# Reading an antibody interface on a DivIVA domain-containing protein

The target is a DivIVA domain-containing protein from Actinomycetes, possibly just one domain of it. Its site is mostly helical, with many charged side chains. The binder is an antibody Fv.

Target: MSTGEDLATRKIPRSSTGYDRVEVDAFLARAAANLDGRGAMTSTEVRNTRFSTTSGLLGRGYQVQAVDALLDDLEQELRFRGR

Starting binder: VH: QVQLTESGPGLVAPSQSLSITCTVSGFDLSLIAVHWVRQPPGKGLEWLVVILISGSTAYNSALKSRLSISKDNSKSQVFLKMNSLQTDDTAMYYCARIGKVSYWGQGTTLTVSS VL: DIELTQSPATLSVTPGDSVSLSCRASQSVSDYLHWYQQKSHESPRLLIKYASSLVSGIPSRFSGSGSGTDFTLSINSVETEDFGMYFCQQGKTARFTFGGGTKLEIK

This is the structural model for those sequences.
Amino acid sequence: MSTGEDLATRKIPRSSTGYDRVEVDAFLARAAANLDGRGAMTSTEVRNTRFSTTSGLLGRGYQVQAVDALLDDLEQELRFRGR
Amino acid sequence: QVQLTESGPGLVAPSQSLSITCTVSGFDLSLIAVHWVRQPPGKGLEWLVVILISGSTAYNSALKSRLSISKDNSKSQVFLKMNSLQTDDTAMYYCARIGKVSYWGQGTTLTVSS
Amino acid sequence: DIELTQSPATLSVTPGDSVSLSCRASQSVSDYLHWYQQKSHESPRLLIKYASSLVSGIPSRFSGSGSGTDFTLSINSVETEDFGMYFCQQGKTARFTFGGGTKLEIK
Repeated sequence: MSTGEDLATRKIPRSSTGYDRVEVDAFLARAAANLDGRGAMTSTEVRNTRFSTTSGLLGRGYQVQAVDALLDDLEQELRFRGR
Repeated sequence: QVQLTESGPGLVAPSQSLSITCTVSGFDLSLIAVHWVRQPPGKGLEWLVVILISGSTAYNSALKSRLSISKDNSKSQVFLKMNSLQTDDTAMYYCARIGKVSYWGQGTTLTVSS
Repeated sequence: DIELTQSPATLSVTPGDSVSLSCRASQSVSDYLHWYQQKSHESPRLLIKYASSLVSGIPSRFSGSGSGTDFTLSINSVETEDFGMYFCQQGKTARFTFGGGTKLEIK
């Protein structure tokens, strides 16, 4: 089971105020593709990634803490690989 | 919501082996790195080992001949083993997610004594 | 491996004093230096990430500075709940290390 497959199939908790799901999904799709091969994504790029937040009763995003933890551990994985 | 909970034997004789388990809840273990850190009574924190999201590991250089880490993503469990215990391995053992979002377990005490 | 040397080992202060704690790395860790607080009988709590970024929910009297090999944690006007242990931790390499700690205690 590859790290890229794990990222592509993950479920992230939702929150009424959280990170924009379209932005997060796009980033994680790119991250998954890069982790399964020789990608250009770096730990610094992951560290510097920012997402828009949603607000309001009808808006739903990804829980901020869950996304931040995932990004942190993705950054650490890339640093382990020398990227 | 994220919780890490350590469980271990408490008291072990010298020369025996330690096995402790970290149970992770509140997020998918396959998507986090988990660290073990110990703290002897009245002393500082000593980093022991990490298991990364890929399953790759890195060990404290001074201890790596005695340490091993593994995990079972389906059970949300991380396992630490340490061989050839000495009395100076007596410490609080923590499992933790270390980084800009930090979660630590409450720790489990290991006493190595005859 | 990267050693982190914290000084002083103990700081004895009166509430209201301002203090600085030092962490020196044996080789550059860039800004991959983080600060933890540990109160008696508790797990460590992250205060400062990446040398100078205050963690959400941590009082603004805490601040961090430095890069490379020399780092400082500052507490402006120490409060009684601030007494305890402070550790620096480097995350530059796959093998993390902690400093030996500084004990902040009441004079």

Numbering runs sequentially along each chain. Binder residues are marked heavy or light; unmarked residues are the target's. Every structure and outcome here is a computational prediction, with no assay behind it.

## 1. Heavy p.Arg97Trp

With heavy p.Arg97Trp, the binder ends up with worse predicted binding than the starting design. In CDR-H3, heavy Arg97 forms salt bridges with Asp72 and Asp73 and hydrogen-bonds to the Ala69 backbone. Tryptophan merely rests against Ala69, so the likely cost is leaving those acids without their positive partner.

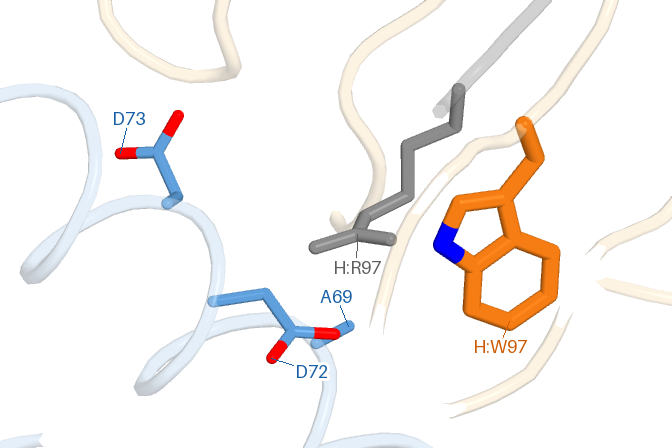
Heavy p.Arg97Trp near Ala69, Asp72 and Asp73, with the old side chain gray, the new one orange and target residues blue. Here and below, any dashes link polar atoms that lie close in one sampled model; the description keeps to bonds found in a majority of the models.

## 2. Heavy p.Ser54Lys

If the binder undergoes heavy p.Ser54Lys, its complex is expected to form less readily. Heavy Ser54, in CDR-H2, hydrogen-bonds to Glu77 through backbone and side chain. Lysine only leans on Glu77, suggesting that a short, well-placed hydroxyl matters more here than opposite charge.

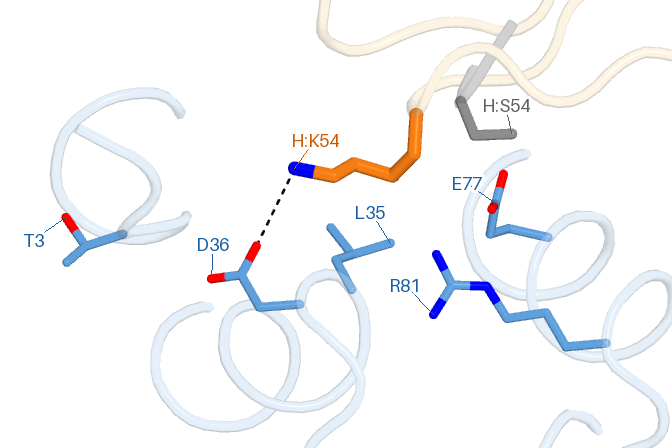
Heavy p.Ser54Lys near Thr3, Leu35, Glu77 and Arg81.

## 3. Heavy p.Leu31Ile/p.Ser54His

The heavy p.Leu31Ile/p.Ser54His variant probably binds worse, by prediction. In CDR-H1, heavy Leu31 touches Asp6, Leu7, Arg10 and Leu70; isoleucine keeps only Arg10 and Leu70. Heavy His54 meets Leu35 and Glu77 but lacks serine's hydrogen bonds. Either swap could be responsible.

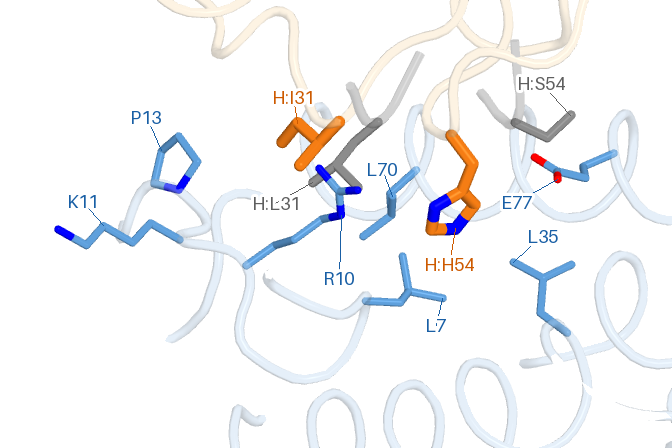
Heavy p.Leu31Ile/p.Ser54His near Leu7, Arg10, Leu35, Leu70 and Glu77.

## 4. Heavy p.Ser54Asp/light p.Tyr32Thr

If you make heavy p.Ser54Asp/light p.Tyr32Thr, predicted binding falls sharply. The binder cannot be placed reliably, so there are no new contacts to read. Aspartate might repel Glu77, and threonine removes the CDR-L1 ring that lies against Arg79, but their effects cannot be separated.

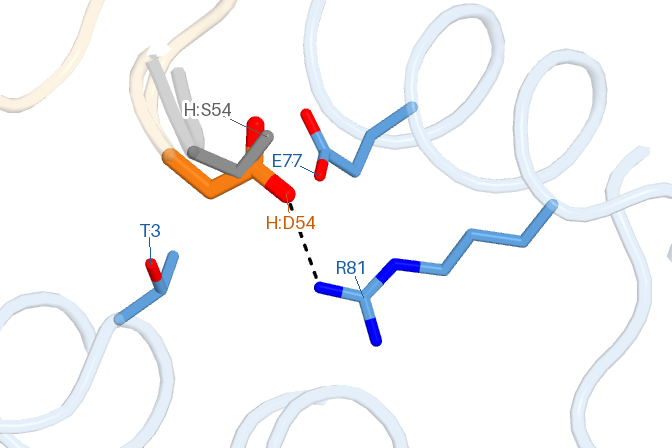
The heavy p.Ser54Asp swap near Thr3, Glu77 and Arg81.

## 5. Light p.Phe96Leu

Taken alone, light p.Phe96Leu is predicted to bind about as tightly as the running best. Light Phe96, in CDR-L3, only grazes Gln76, and leucine makes no lasting contact. The ring apparently contributes little. The starting design remains the running best.

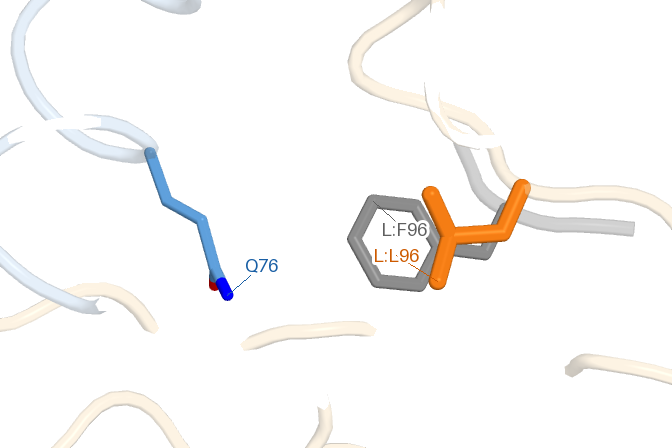
Light p.Phe96Leu near Gln76.

## 6. Heavy p.Gly99Arg

The swap is heavy p.Gly99Arg, and the predicted hold is looser. Heavy Gly99, in CDR-H3, just brushes Asp72, whereas arginine forms salt bridges with Asp72 and Glu75. However, heavy Arg97 loses Asp72, and light Gly91 loses its backbone hydrogen bond to Arg79. The newcomer seems to displace existing interactions.

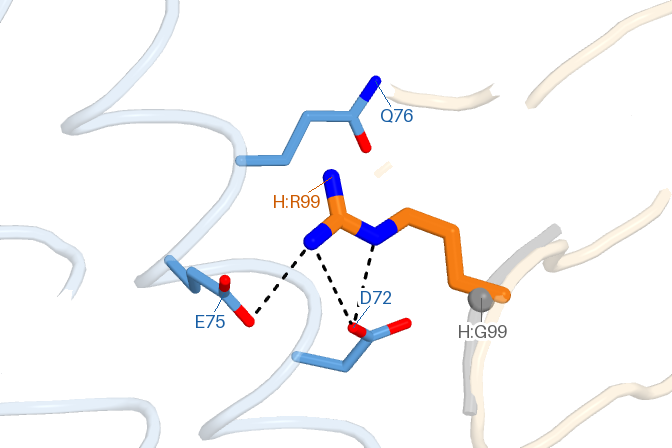
Heavy p.Gly99Arg near Asp72, Glu75 and Gln76.

## 7. Heavy p.Ala33Lys

As for heavy p.Ala33Lys, predicted binding ends up worse. Lysine keeps this CDR-H1 position's backbone hydrogen bond to Asp73, adding a salt bridge with Asp72 and a hydrogen bond to Gln76. Meanwhile, heavy Ile53 and the heavy Ser54 backbone lose Glu77. The long side chain may unsettle the neighbouring loop.

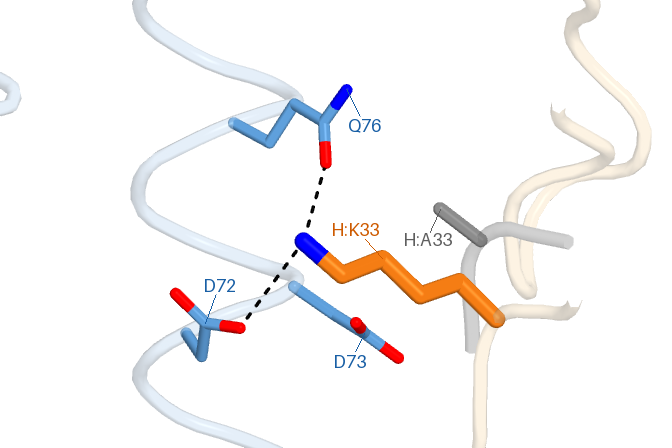
Heavy p.Ala33Lys near Asp72, Asp73 and Gln76.

## 8. Heavy p.Ile32Ala/p.Ala33Asn

If the binder undergoes heavy p.Ile32Ala/p.Ala33Asn, its complex is predicted to form more readily. Heavy position 32 hardly reaches Asp73 with either side chain. Heavy Asn33 retains the backbone bond to Asp73 and adds hydrogen bonds to that residue's backbone and to Gln76. This variant alone cannot show which swap helps. Both carry forward in the new running best.

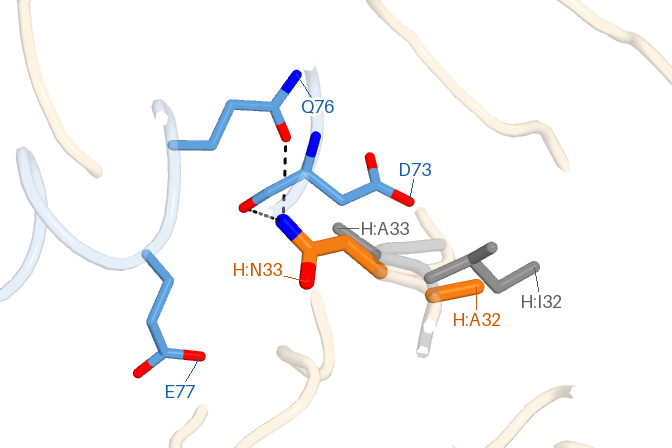
Heavy p.Ile32Ala/p.Ala33Asn near Asp73, Gln76 and Glu77.

## 9. Heavy p.Ile98Leu

The heavy p.Ile98Leu variant probably binds about equally, as modelled. Heavy Ile98, in CDR-H3, has a backbone hydrogen bond to Gln76; leucine loses it and only skims Asp73. That bond appears dispensable, but the swap is not kept.

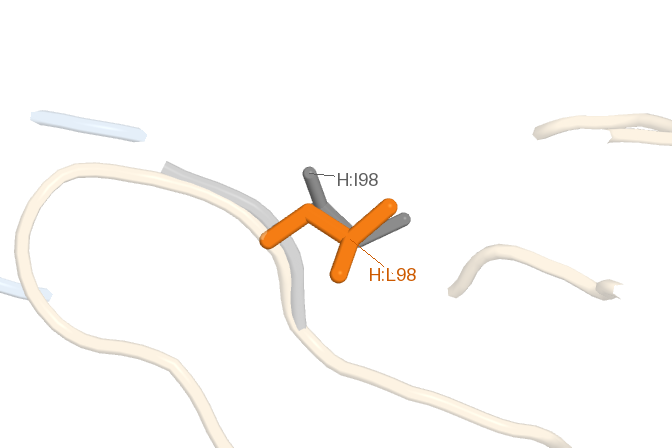
Heavy p.Ile98Leu, with no target residue close enough to draw.

## 10. Heavy p.Tyr103Leu

If you make heavy p.Tyr103Leu, predicted binding stays put. In the running best, heavy Tyr103 at the end of CDR-H3 has only a glancing contact with Gln65, and leucine has no stable one. There is seemingly little to lose here. Tyrosine stays.

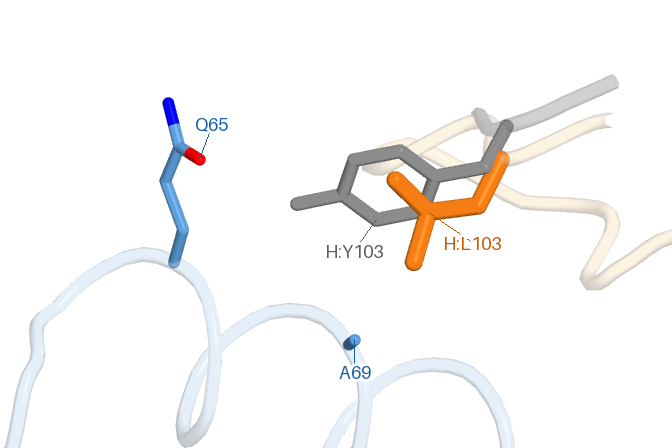
Heavy p.Tyr103Leu near Gln65 and Ala69.

## 11. Heavy p.Asn33Ala

Taken alone, heavy p.Asn33Ala may well bind more tightly than the running best, by prediction. Alanine gives up asparagine's extra hydrogen bonds but still sits against Asp73 and bonds to it through the backbone. Heavy Leu52 gains contact with Gln76 and heavy Ile53 with Glu77, although other Glu77 contacts go. A small residue may let the loops settle better.

This new running best differs from the start only by heavy p.Ile32Ala, so that swap is an improvement by itself. Its faint contact with Asp73 does not explain why.

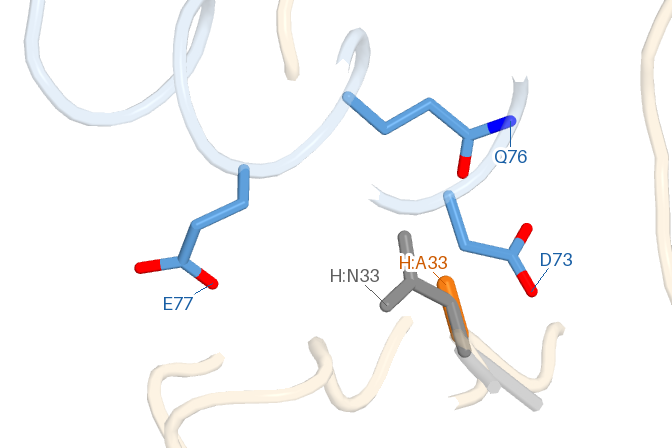
Heavy p.Asn33Ala near Asp73, Gln76 and Glu77.

## 12. Heavy p.Leu31Ser

The swap is heavy p.Leu31Ser, and the predicted hold is tighter. Leucine lies against Asp6, Leu7 and Arg10. Serine engages only Arg10, in a target loop, but hydrogen-bonds to it through backbone and side chain. A small polar partner appears to suit this arginine better than a hydrophobic one. Serine joins the running best.

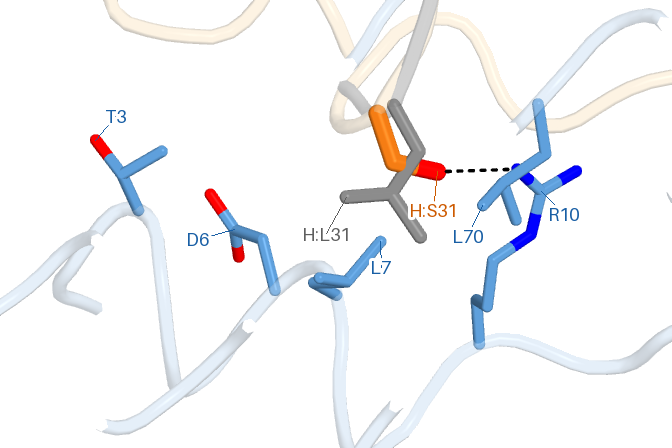
Heavy p.Leu31Ser near Asp6, Leu7 and Arg10.

## 13. Light p.Asp31Glu

With light p.Asp31Glu, the binder ends up with much the same predicted binding. Either acid at this CDR-L1 position forms a salt bridge with Arg47, so the extra length seems unimportant. Aspartate stays.

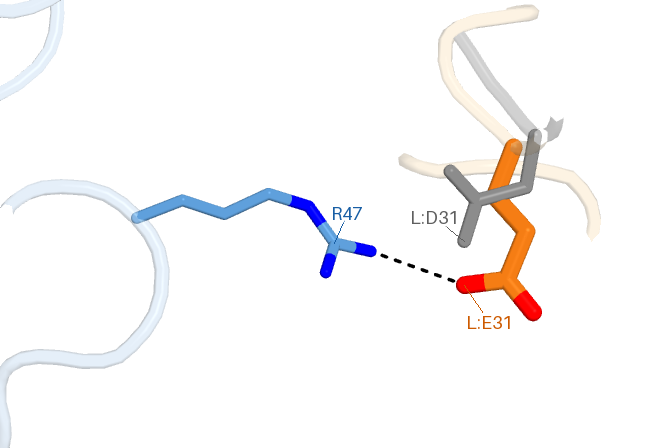
Light p.Asp31Glu near Arg47.

## 14. Heavy p.Val101Phe

If the binder undergoes heavy p.Val101Phe, its complex is expected to form less readily. Phenylalanine keeps valine's contacts with Asp68 and Ala69 but loses the backbone hydrogen bond to Asp72. Neighbouring heavy Lys100 also lets go of Asp68. The bulky ring may push CDR-H3 off the helix.

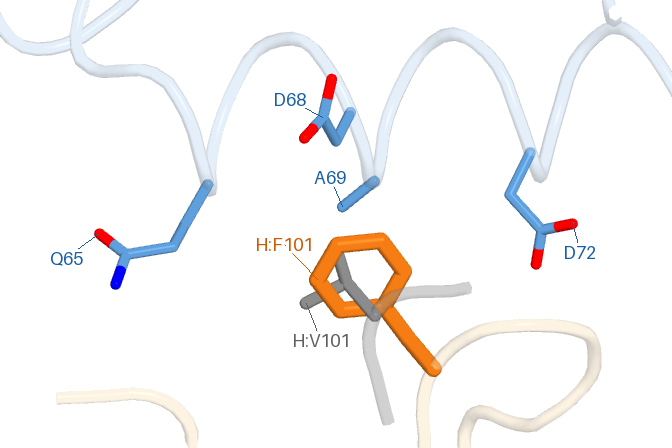
Heavy p.Val101Phe near Asp68, Ala69 and Asp72.

## 15. Heavy p.Arg97Tyr

The heavy p.Arg97Tyr variant probably binds far worse, as modelled. Tyrosine hydrogen-bonds to Asp73 and the Ala69 backbone but cannot reproduce arginine's salt bridge with Asp73. Heavy Lys100 also loses its bond to the Asp68 backbone. As with tryptophan, a neutral ring seems a poor substitute for positive charge.

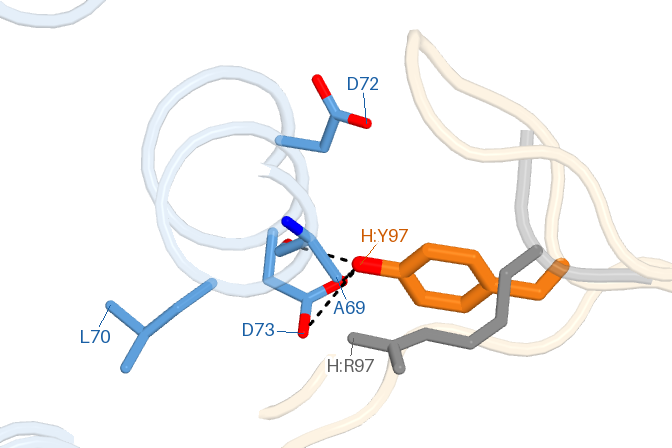
Heavy p.Arg97Tyr near Ala69, Asp72 and Asp73.

## 16. Heavy p.Asp28Glu

If you make heavy p.Asp28Glu, predicted binding holds about level. Heavy Asp28, in CDR-H1, scarcely meets Arg10. The longer glutamate rests against it and hydrogen-bonds to the Lys11 backbone, though the contacts leave unexplained why this brings no gain. The swap is not kept.

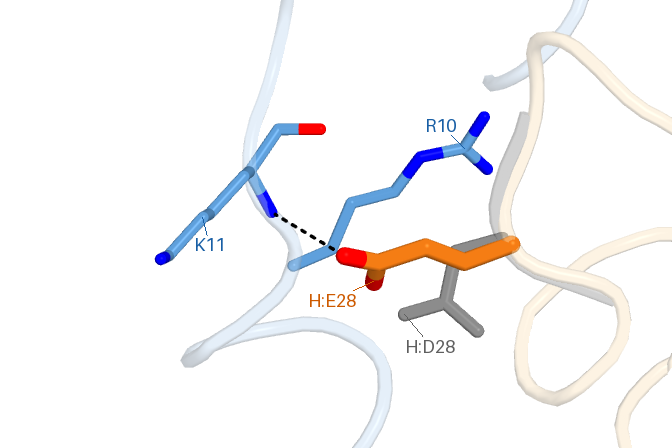
Heavy p.Asp28Glu near Arg10 and Lys11.

## 17. Light p.Tyr32Trp

Taken alone, light p.Tyr32Trp is predicted to bind about as tightly as the running best. Tyrosine lies against Arg47 and Arg79 and hydrogen-bonds to Arg79. Tryptophan loses that bond but also reaches Ser43 and Glu75, while the light Gly91 backbone bonds to Arg79. Gains and losses may cancel. Tyrosine stays.

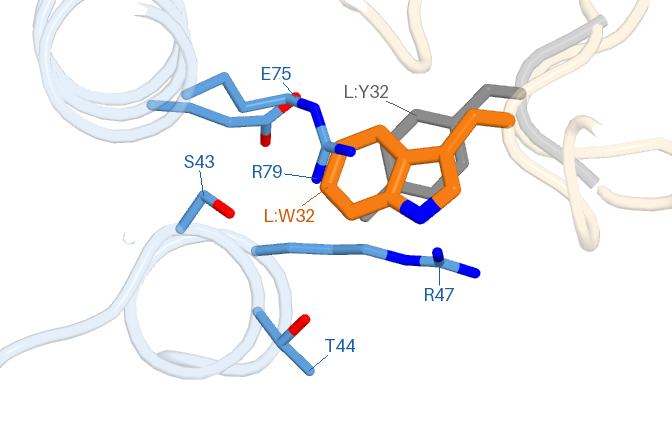
Light p.Tyr32Trp near Ser43, Arg47, Glu75 and Arg79.

## The final design

The best design overall is variant 12, carrying heavy p.Leu31Ser/p.Ile32Ala. It is predicted to bind far better than the start, with a confidently modelled interface.

Final binder: VH: QVQLTESGPGLVAPSQSLSITCTVSGFDLSSAAVHWVRQPPGKGLEWLVVILISGSTAYNSALKSRLSISKDNSKSQVFLKMNSLQTDDTAMYYCARIGKVSYWGQGTTLTVSS VL: DIELTQSPATLSVTPGDSVSLSCRASQSVSDYLHWYQQKSHESPRLLIKYASSLVSGIPSRFSGSGSGTDFTLSINSVETEDFGMYFCQQGKTARFTFGGGTKLEIK

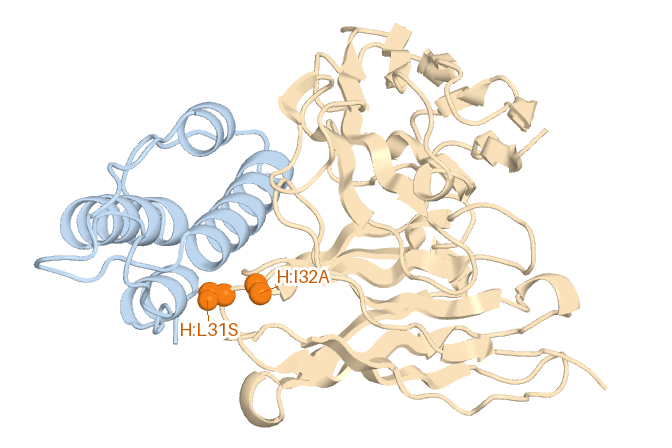
The whole final complex, with the target pale blue, the binder pale orange and side chains that differ from the start as orange spheres.

## What this target wants

The predictions favor a positive charge at heavy 97, facing Asp73, with heavy Lys100 pairing with Asp72 and a compact heavy Val101 against Asp68 and Ala69. They favor small residues in CDR-H1: serine at heavy 31 to bond with Arg10, and alanine at heavy 32 and 33. Heavy Ser54 supplies hydrogen bonds to Glu77, while heavy Leu52 and Ile53 cover the surface around Gln76, Glu77 and Phe80.

On the light chain, either acid at position 31 serves Arg47, and tyrosine or tryptophan at 32 suits Arg47 and Arg79. The swaps tried at heavy 28, 98 and 103 and light 96 make little predicted difference.

The predictions disfavor aromatic rings at heavy 97 and 101, and long basic side chains at heavy 33, 54 and 99, despite the acids nearby. A new contact is best judged alongside whatever its neighbours lose.